Side-chain edits in an antibody Fv against a (2Fe-2S)-binding protein

The binder, an antibody Fv, covered a surface made mostly of loops, with a few strand residues, on a (2Fe-2S)-binding protein from the Terrabacteria group. This surface mixed hydrophobic side chains with histidines and arginines. All structures and outcomes were computed from structure predictions, and none was measured.

Target, possibly one domain of the protein: MPGQPQEYHVGHISEFPANSHKVVKVAGRSIGIFHIKGQWYGLPNICPHQLGPLCEARELTGTIVATKETNWQRQWAYEGEVVRCPWHGLEFHVPTGQCLALPGIRLRCYKVIIDGEQVRVRL

Starting design: VH: EVQLVESGGGVVQPGRSLRLSCAASGFTSDDPGIHWVRQAPGKGPEWVAVIMPEGKYKHSADSVKGRFTISRDNSFNTLYLQMNSLGPEDTAVYYCARSQLGDKDPGHGNSFGFWGQGTLVTVSS VL: QSVLTQPPSVSGAPGQRVTISCTGSSSNDIDDFGVHWYQQLPGRAPKLLIFDDDKRPSGVPDRFSGSKSGTSASLAITGLQTEDEAYYYCQSLDYVQEGLVFGGGTKVTVL

Co-folded model of the target and the binder:
Amino acid sequence: MPGQPQEYHVGHISEFPANSHKVVKVAGRSIGIFHIKGQWYGLPNICPHQLGPLCEARELTGTIVATKETNWQRQWAYEGEVVRCPWHGLEFHVPTGQCLALPGIRLRCYKVIIDGEQVRVRL
Amino acid sequence: EVQLVESGGGVVQPGRSLRLSCAASGFTSDDPGIHWVRQAPGKGPEWVAVIMPEGKYKHSADSVKGRFTISRDNSFNTLYLQMNSLGPEDTAVYYCARSQLGDKDPGHGNSFGFWGQGTLVTVSS
Amino acid sequence: QSVLTQPPSVSGAPGQRVTISCTGSSSNDIDDFGVHWYQQLPGRAPKLLIFDDDKRPSGVPDRFSGSKSGTSASLAITGLQTEDEAYYYCQSLDYVQEGLVFGGGTKVTVL
């Protein structure tokens, strides 16, 4: 059935400058490719809230957290690692796919593979 | 209360176009998107497209992308589905539908508590 | 085949319990997203029975319940009644389709 991972070429490494992201069309699907802090991530370009194009956000940001681990103190976290859906602003942590406001929602992360100067994504 | 009424269905030949309307009432400022969902005879429903209340945010299924365009006329609270290049596979009852949850409610937001009665489109040579 | 797989039919006698499965793809689409359930009587639009796996809208009898475990969701109907004879569909979000998908449907027959 569907869901067997396959690798697809998405472009040359020069198309993905450091600390940038863009949406590519791969095998009929829209995938956000993120090159941030020396690491590579892939996310689906769909927000589960109301189907907005999650990865078409222009800029990445951080967010404010206050957790048991921060002693409930407000701290800025995840700078440059948060994508905010353009439709309603729902925030996702790019490295993990985790929705930051709704703990029960996590998006699948796609592995991005760098093969020489070629960027590939495993779907 | 939310009411959804579809119109514009009919019999058309393959390759032709048809425009469906969905008259929507009972909206509030926090309404979720409104969807078109179709159902071919003897088959399960198939999601077609969504448009947000403001009319600028929209998304369509790949099966209809490039052929169908969803739009909205805010002056009359009416949604449209412009269907071009119709084929026999597009024969279905077309519903508009929306969630019982508001656009800011927690949860997935993509369940349909409100449906119209549907309008039949038949593509027949 | 539908992305969400349902048995084509189930049956039960009045008063019995029936269950309807909805199985996602090996990509675990329904594990990541909520599953919703609809009842459809002939000639009518679908009616929402269960949303977000196990939540029941106002006006739906509590003999309808939903659950989800792993890649499979289930709708249970207890105290089966003749008016429960209908088609039932599951629905969720799908990564591959980049949109919403429905199961192929299950006919419930009351014997």
């Amino acid at each position: 059935m569907p869901g067997q991972p396959q690798e697809y070429h998405v472009g040359h490494i020069s198309e993905f400058p450091a600390n940038s992201h863009k949406v590519v069309k791969v095998a009929g699907r829209s995938i956000g490719i993120f090159h941030i802090k020396g690491q590579w991530y892939g996310l689906p370009n769909i927000c589960p809230h109301q189907l907005g194009p999650l990865c078409e956000a222009r800029e990445l940001t951080g967010t404010i957290v206050a957790t048991k681990e921060t002693n409930w103190q407000r701290q800025w976290a995840y700078e440059g690692e948060v994508v905010r859906c353009p439709w309603h602003g729902l925030e996702f942590h790019v490295p993990t796919g985790q929705c930051l406001a709704l703990p029960g929602i996590r998006l699948r992360c796609y592995k991005v593979i760098i093969d020489g100067e070629q960027v590939r994504v495993r779907l | 209360e939310v009411q959804l009424v579809e119109s514009g269905g009919g019999v058309v030949q393959p390759g032709r176009s048809l425009r469906l309307s969905c008259a929507a009432s009972g909206f509030t400022s926090d309404d979720p998107g409104i969807h078109w969902v179709r159902q071919a005879p003897g088959k399960g429903p198939e999601w077609v497209a969504v448009i947000m209340p403001e009319g600028k945010y929209k998304h369509s299924a790949d099966s209809v992308k490039g052929r169908f365009t969803i739009s909205r006329d805010n002056s009359f609270n009416t949604l449209y589905l412009q269907m071009n290049s119709l084929g026999p596979e597009d024969t279905a009852v077309y519903y508009c539908a929306r969630s019982q949850l508001g656009d800011k409610d927690p949860g997935h937001g993509n369940s349909f508590g409100f449906w119209g009665q549907g309008t039949l489109v038949t593509v027949s040579s | 085949q539908s992305v969400l797989t349902q048995p084509p039919s189930v049956s039960g006698a009045p008063g019995q319990r029936v269950t309807i499965s909805c199985t996602g793809s090996s990509s675990n689409d329904i594990d990541d997203f909520g599953v919703h359930w609809y009842q459809q009587l002939p000639g009518r639009a679908p009616k929402l029975l269960i949303f977000d796996d196990d939540k029941r809208p106002s006006g739906v009898p509590d003999r309808f319940s939903g659950s989800k475990s792993g890649t499979s969701a289930s709708l249970a109907i207890t105290g089966l009644q003749t008016e429960d004879e209908a088609y039932y569909y599951c629905q969720s979000l799908d990564y591959v389709q980049e949109g919403l998908v429905f199961g192929g449907g299950t006919k419930v027959t009351v014997l």

Numbering runs sequentially along each chain, rather than by an antibody scheme. Binder residues are labelled heavy or light, and each design was made from, and compared with, the running best.

1. Light N28->L and L93->D were predicted to diminish binding sharply, and no reliable pose emerged. Light N28 had made no steady contact, whereas light L93, in CDR-L3, had rested against target I46, P48 and L51. Burying a carboxylate in that hydrophobic patch was the likelier cause, although the edits were not separated.

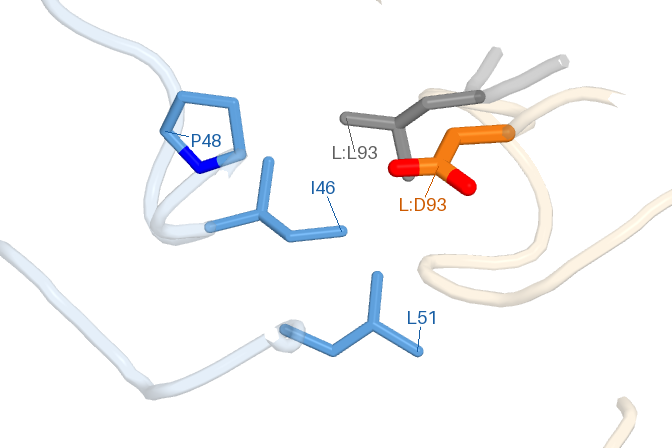
Light L93->D beside target I46, P48 and L51, with the old side chain gray, the new one orange and target residues blue. Only one of the repeated predictions is pictured each time, with dashes for its possible hydrogen bonds; the text follows the consensus of the predictions, so the two can differ.

2. Heavy P106->A with light F33->G and E98->H left predicted affinity about unchanged. Heavy 106 grazed target L102 either way. Light 33 lost its packing against target P48 and L107, and light 98 lost its hydrogen bond to the target S30 backbone. The contacts did not explain why these losses were tolerated.

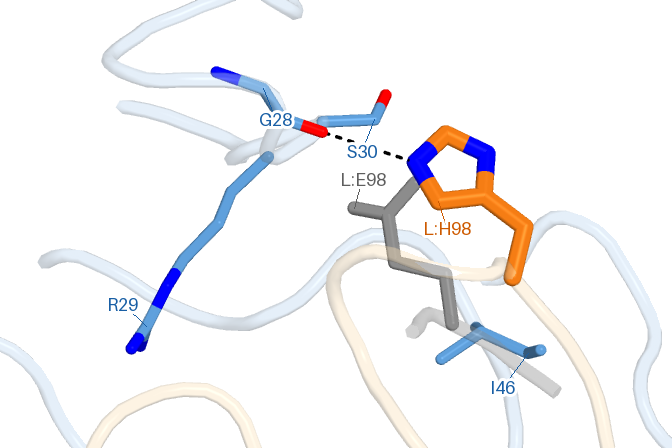
Light E98->H near target R29, S30 and I46.

3. With heavy Y57->R and light G34->Y and L93->F, the modelled interface improved, and this became the running best. Light F93 kept the leucine's hydrophobic partners and added target C47, while light Y34 reached target I105. In CDR-H2, heavy R57 still lay against target W87, but hydrogen-bonded to its backbone instead of that of target P86. Fuller hydrophobic coverage plausibly helped, though no edit could be credited alone.

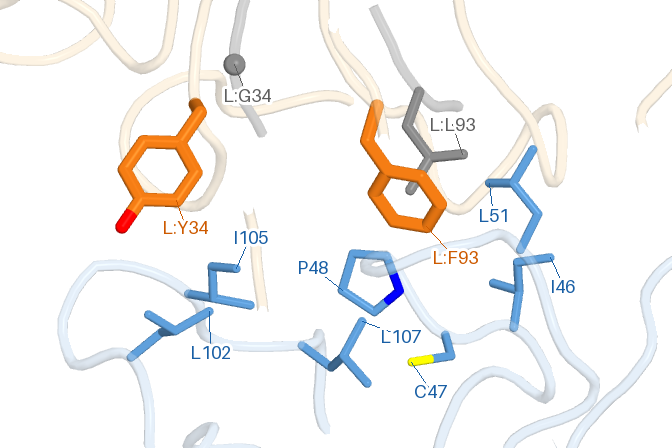
Light L93->F and G34->Y with target I46, C47, P48, L51 and I105.

4. Heavy G33->A and light F93->R were computed to be highly unfavorable, leaving no dependable pose. The backbone of heavy G33 had hydrogen-bonded to target Q50. As in design 1, a charge had replaced a hydrophobic side chain at light 93, suggesting that the patch beneath it accepted neither sign.

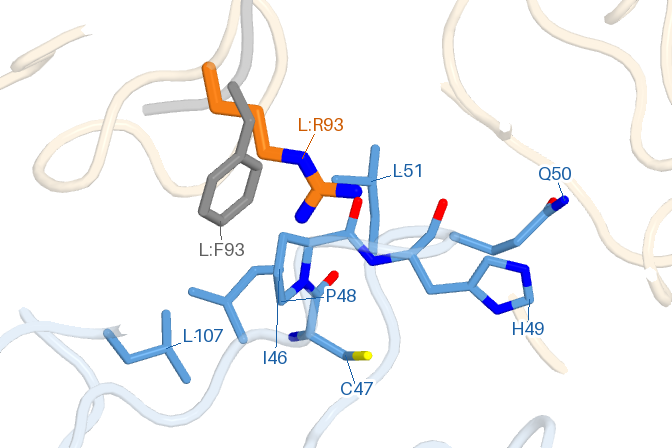
Light F93->R, laid onto the earlier design's pose, with target I46, P48 and L51.

5. Light D31->Y, D32->G and L100->S were predicted to weaken binding. Light Y31 only brushed target R106, and light G32 kept the backbone hydrogen bond to that arginine but not the packing. The small, polar light S100 scarcely reached target L51, which the leucine had covered, and this may have been costly. Heavy N110 also lost its hydrogen bond to the target P48 backbone.

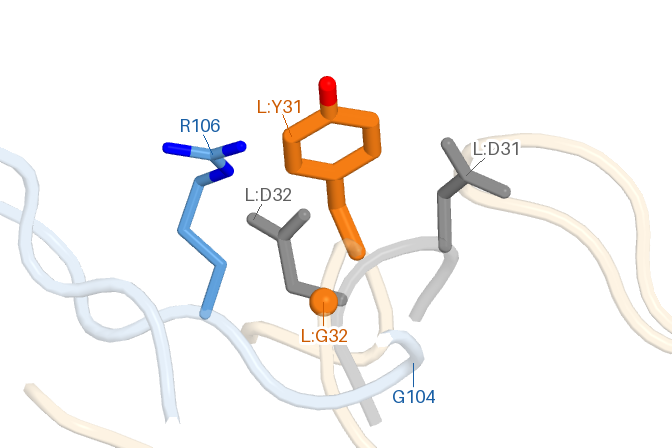
Light D32->G and D31->Y near target G104 and R106.

6. Predicted affinity fell with heavy R57->M and D103->G. Methionine still lay against target W87, but lacked the arginine's donor groups and lost the hydrogen bond to its backbone. Heavy G103 made only glancing contact with target H49 and H88, and heavy G33 lost its bond to target Q50. Packing alone seemed insufficient at heavy 57.

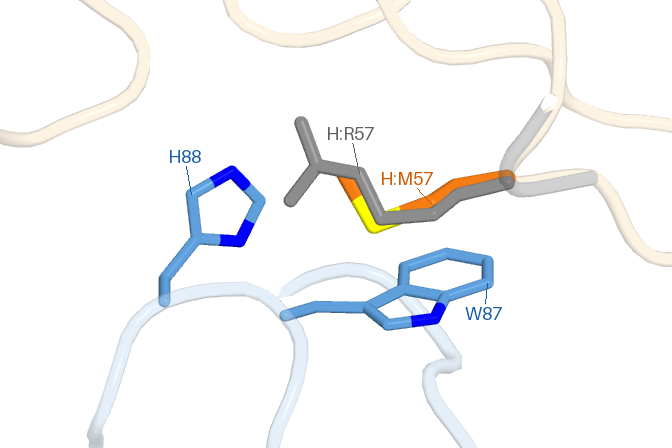
Heavy R57->M beside target W87 and H88.

7. The modelled interface deteriorated with light F93->Y and E98->G. The tyrosine hydrogen-bonded to the target I46 backbone but no longer packed against target C47, and the glycine gave up the bond to target S30. Since that bond had also been lost in design 2 without net harm, the hydroxyl in a hydrophobic patch was the stronger suspect.

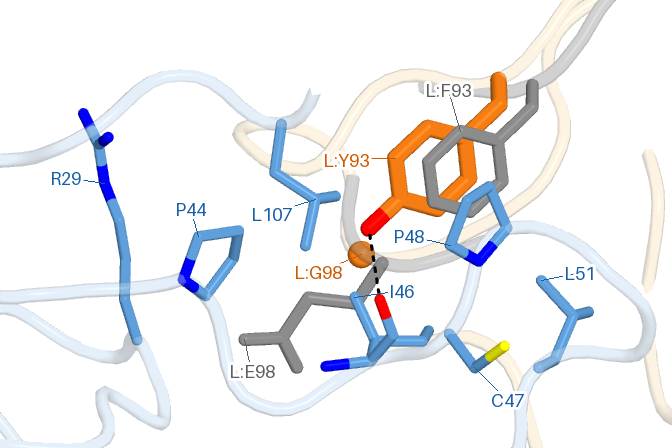
Light F93->Y and E98->G with target R29, I46, C47, P48 and L51.

8. Heavy S99->D and light D32->G were predicted to boost binding, and both were carried into the running best. Heavy D99, in CDR-H3, just reached target Q50, while light G32 retained the backbone bond to target R106 and shed its packing there. These contacts did not account for the gain. The same glycine had appeared in design 5, so its contribution remained uncertain.

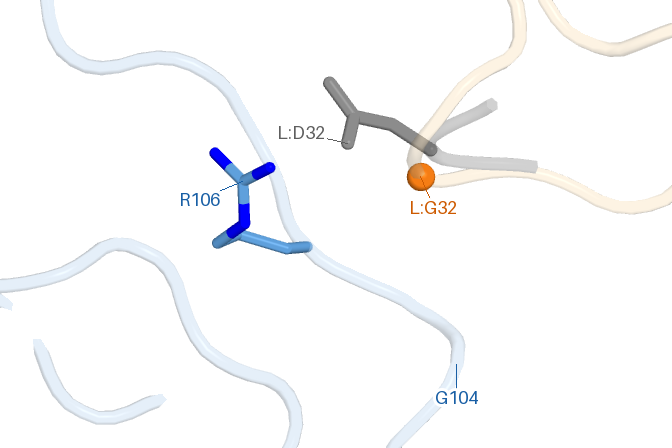
Light D32->G near target G104 and R106.

9. With heavy D99->N and light F33->L and G99->Y, predicted affinity fell steeply. Heavy 99 still skimmed target Q50, and light L33 kept target P48 but lost target R106 and L107. Light G99 had sat close to target I46 and L51, yet the tyrosine found no steady partner. Heavy G33 and R57 also lost hydrogen bonds, so added bulk in CDR-L3 may have shifted the fit.

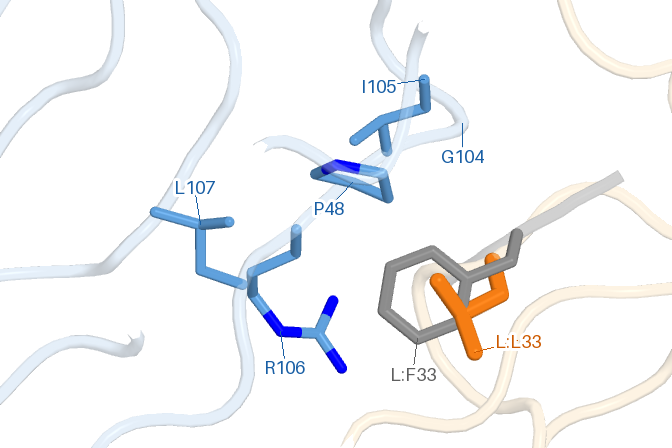
Light F33->L with target P48, R106 and L107.

10. Heavy G33->S and light F33->S were computed to be roughly neutral. Heavy S33 maintained a hydrogen bond to target Q50. Light S33 abandoned the ring's packing against target P48, R106 and L107, perhaps offset by new hydrogen bonds from heavy G107 to target H49 and from light Y95 to the target R106 backbone. As in design 2, the ring appeared dispensable.

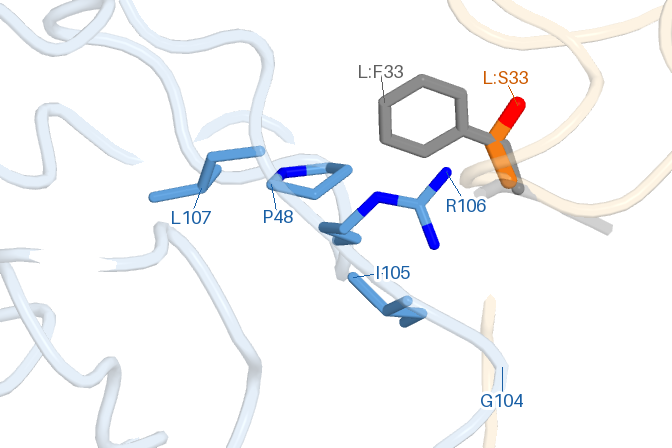
Light F33->S with target P48, G104, R106 and L107.

11. Heavy G33->S with light G32->S and F93->W was predicted to weaken binding greatly. The serines preserved the hydrogen bonds to target Q50 and R106, and the heavy-chain edit had been tolerated in design 10. Light W93 held target I46 and L51 but lost target C47, P48 and L107, suggesting that the indole was too large to seat properly.

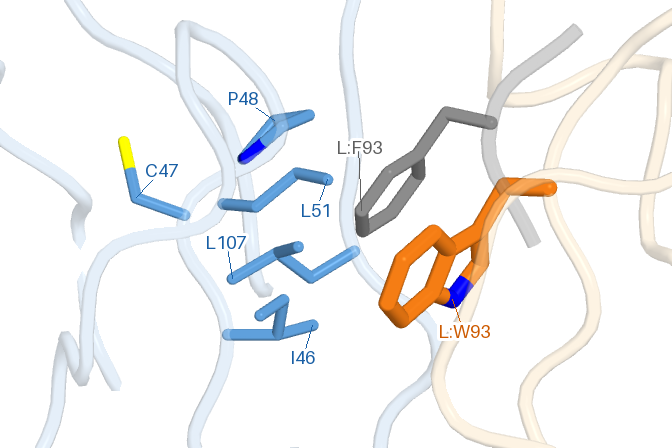
Light F93->W with target I46, C47, P48, L51 and L107.

12. Light Y95->L and L100->P were computed to be unfavorable. Light L95 still met target P44 and R108 but fell short of target Y110. Light P100 stayed against target L51, though proline's restricted backbone may have reshaped CDR-L3: neighboring light F93 lost target C47, and light E98 lost its bond to target S30.

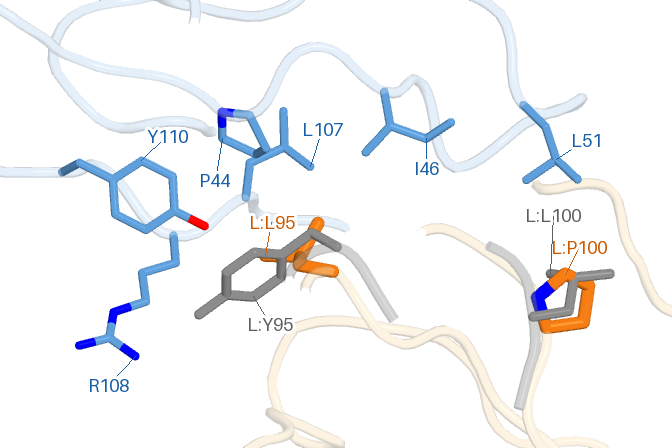
Light Y95->L and L100->P with target P44, L51, R108 and Y110.

13. The modelled interface deteriorated severely with heavy R57->H and light G99->L. The shorter histidine touched target W87 without bonding to its backbone. Light L99 made no steady contact, and light F93 came away from target C47 and P48. Together with design 9, this suggested little room for bulk at light 99.

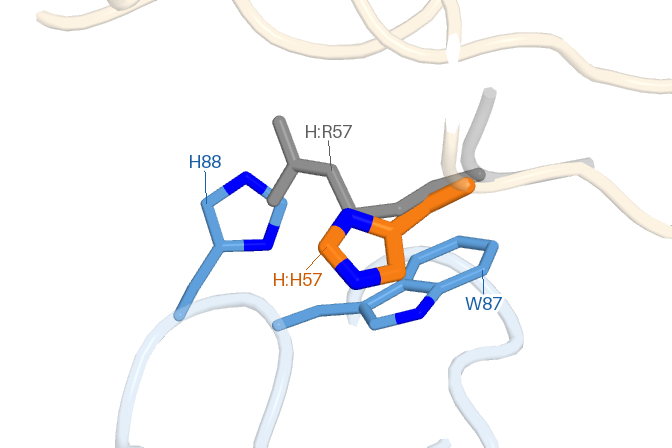
Heavy R57->H beside target W87 and H88.

14. Light G32->P and F93->Y were predicted to diminish binding. Proline, which has no amide hydrogen, lost the backbone bond to target R106. The tyrosine kept target I46 and L51 but lost target C47, P48 and L107. Either edit could have been responsible, though tyrosine had also accompanied the decline in design 7.

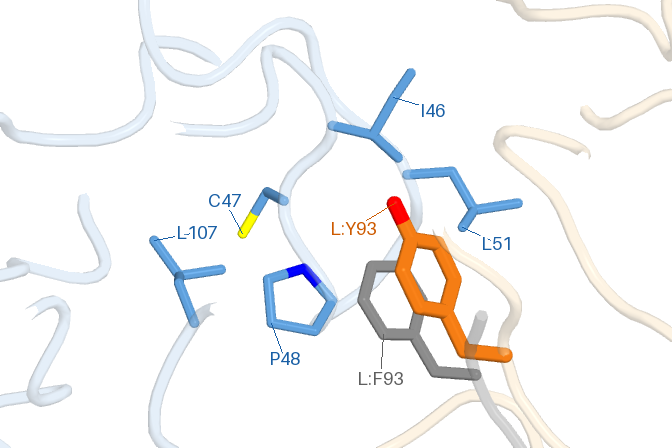
Light F93->Y with target I46, C47, P48, L51 and L107.

15. Predicted affinity rose with light D29->S and V96->Y, and both edits were kept. Light S29 gave up the aspartate's salt bridge to target R108. Light Y96 retained the valine's packing against target R29, added a backbone hydrogen bond to it and reached target Y110, while framework residue heavy D62 gained a salt bridge to target R29. These gains apparently outweighed the lost ion pair.

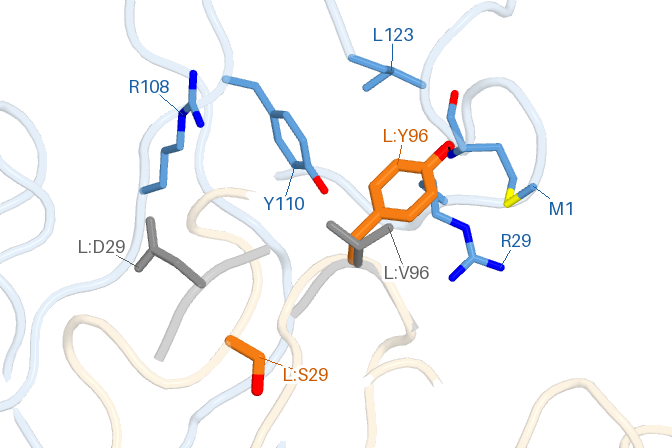
Light V96->Y and D29->S with target R29, R108 and Y110.

Design 15 was the overall best, with a confidently modelled interface and predicted binding far stronger than at the start. It carried heavy Y57->R and S99->D, and light D29->S, D32->G, G34->Y, L93->F and V96->Y.

Final design: VH: EVQLVESGGGVVQPGRSLRLSCAASGFTSDDPGIHWVRQAPGKGPEWVAVIMPEGKRKHSADSVKGRFTISRDNSFNTLYLQMNSLGPEDTAVYYCARDQLGDKDPGHGNSFGFWGQGTLVTVSS VL: QSVLTQPPSVSGAPGQRVTISCTGSSSNSIDGFYVHWYQQLPGRAPKLLIFDDDKRPSGVPDRFSGSKSGTSASLAITGLQTEDEAYYYCQSFDYYQEGLVFGGGTKVTVL

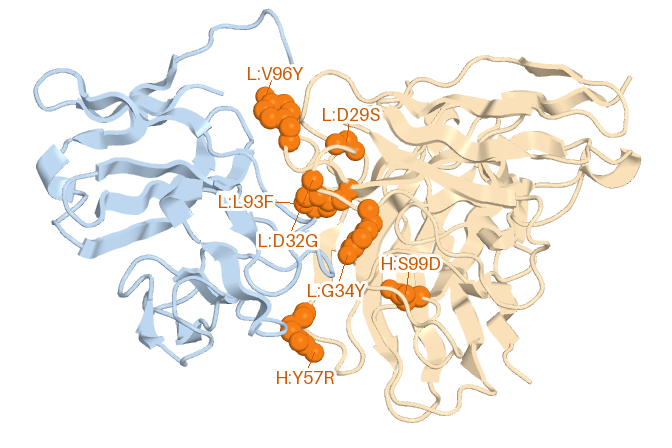
The final complex, with the target pale blue, the binder pale orange and side chains that differ from the start as orange spheres.

Although edits were always tested in combination, the predictions favored a hydrophobic center: phenylalanine at light 93 against target I46, C47, P48, L51 and L107, with leucine at light 100 covering target L51. Around it, they favored tyrosines at light 34 for target I105 and at light 95 and 96 for target P44, R108, R29 and Y110. The preferred polar contacts were a long donor such as arginine at heavy 57 for target W87, acidic side chains near target R29, and hydrogen bonds from small residues at heavy 33 and light 32 to target Q50 and R106. The light F33 ring and the salt bridge to target R108 appeared expendable. The predictions argued against charge, tyrosine or tryptophan at light 93, bulk at light 99, and proline at light 32 or 100.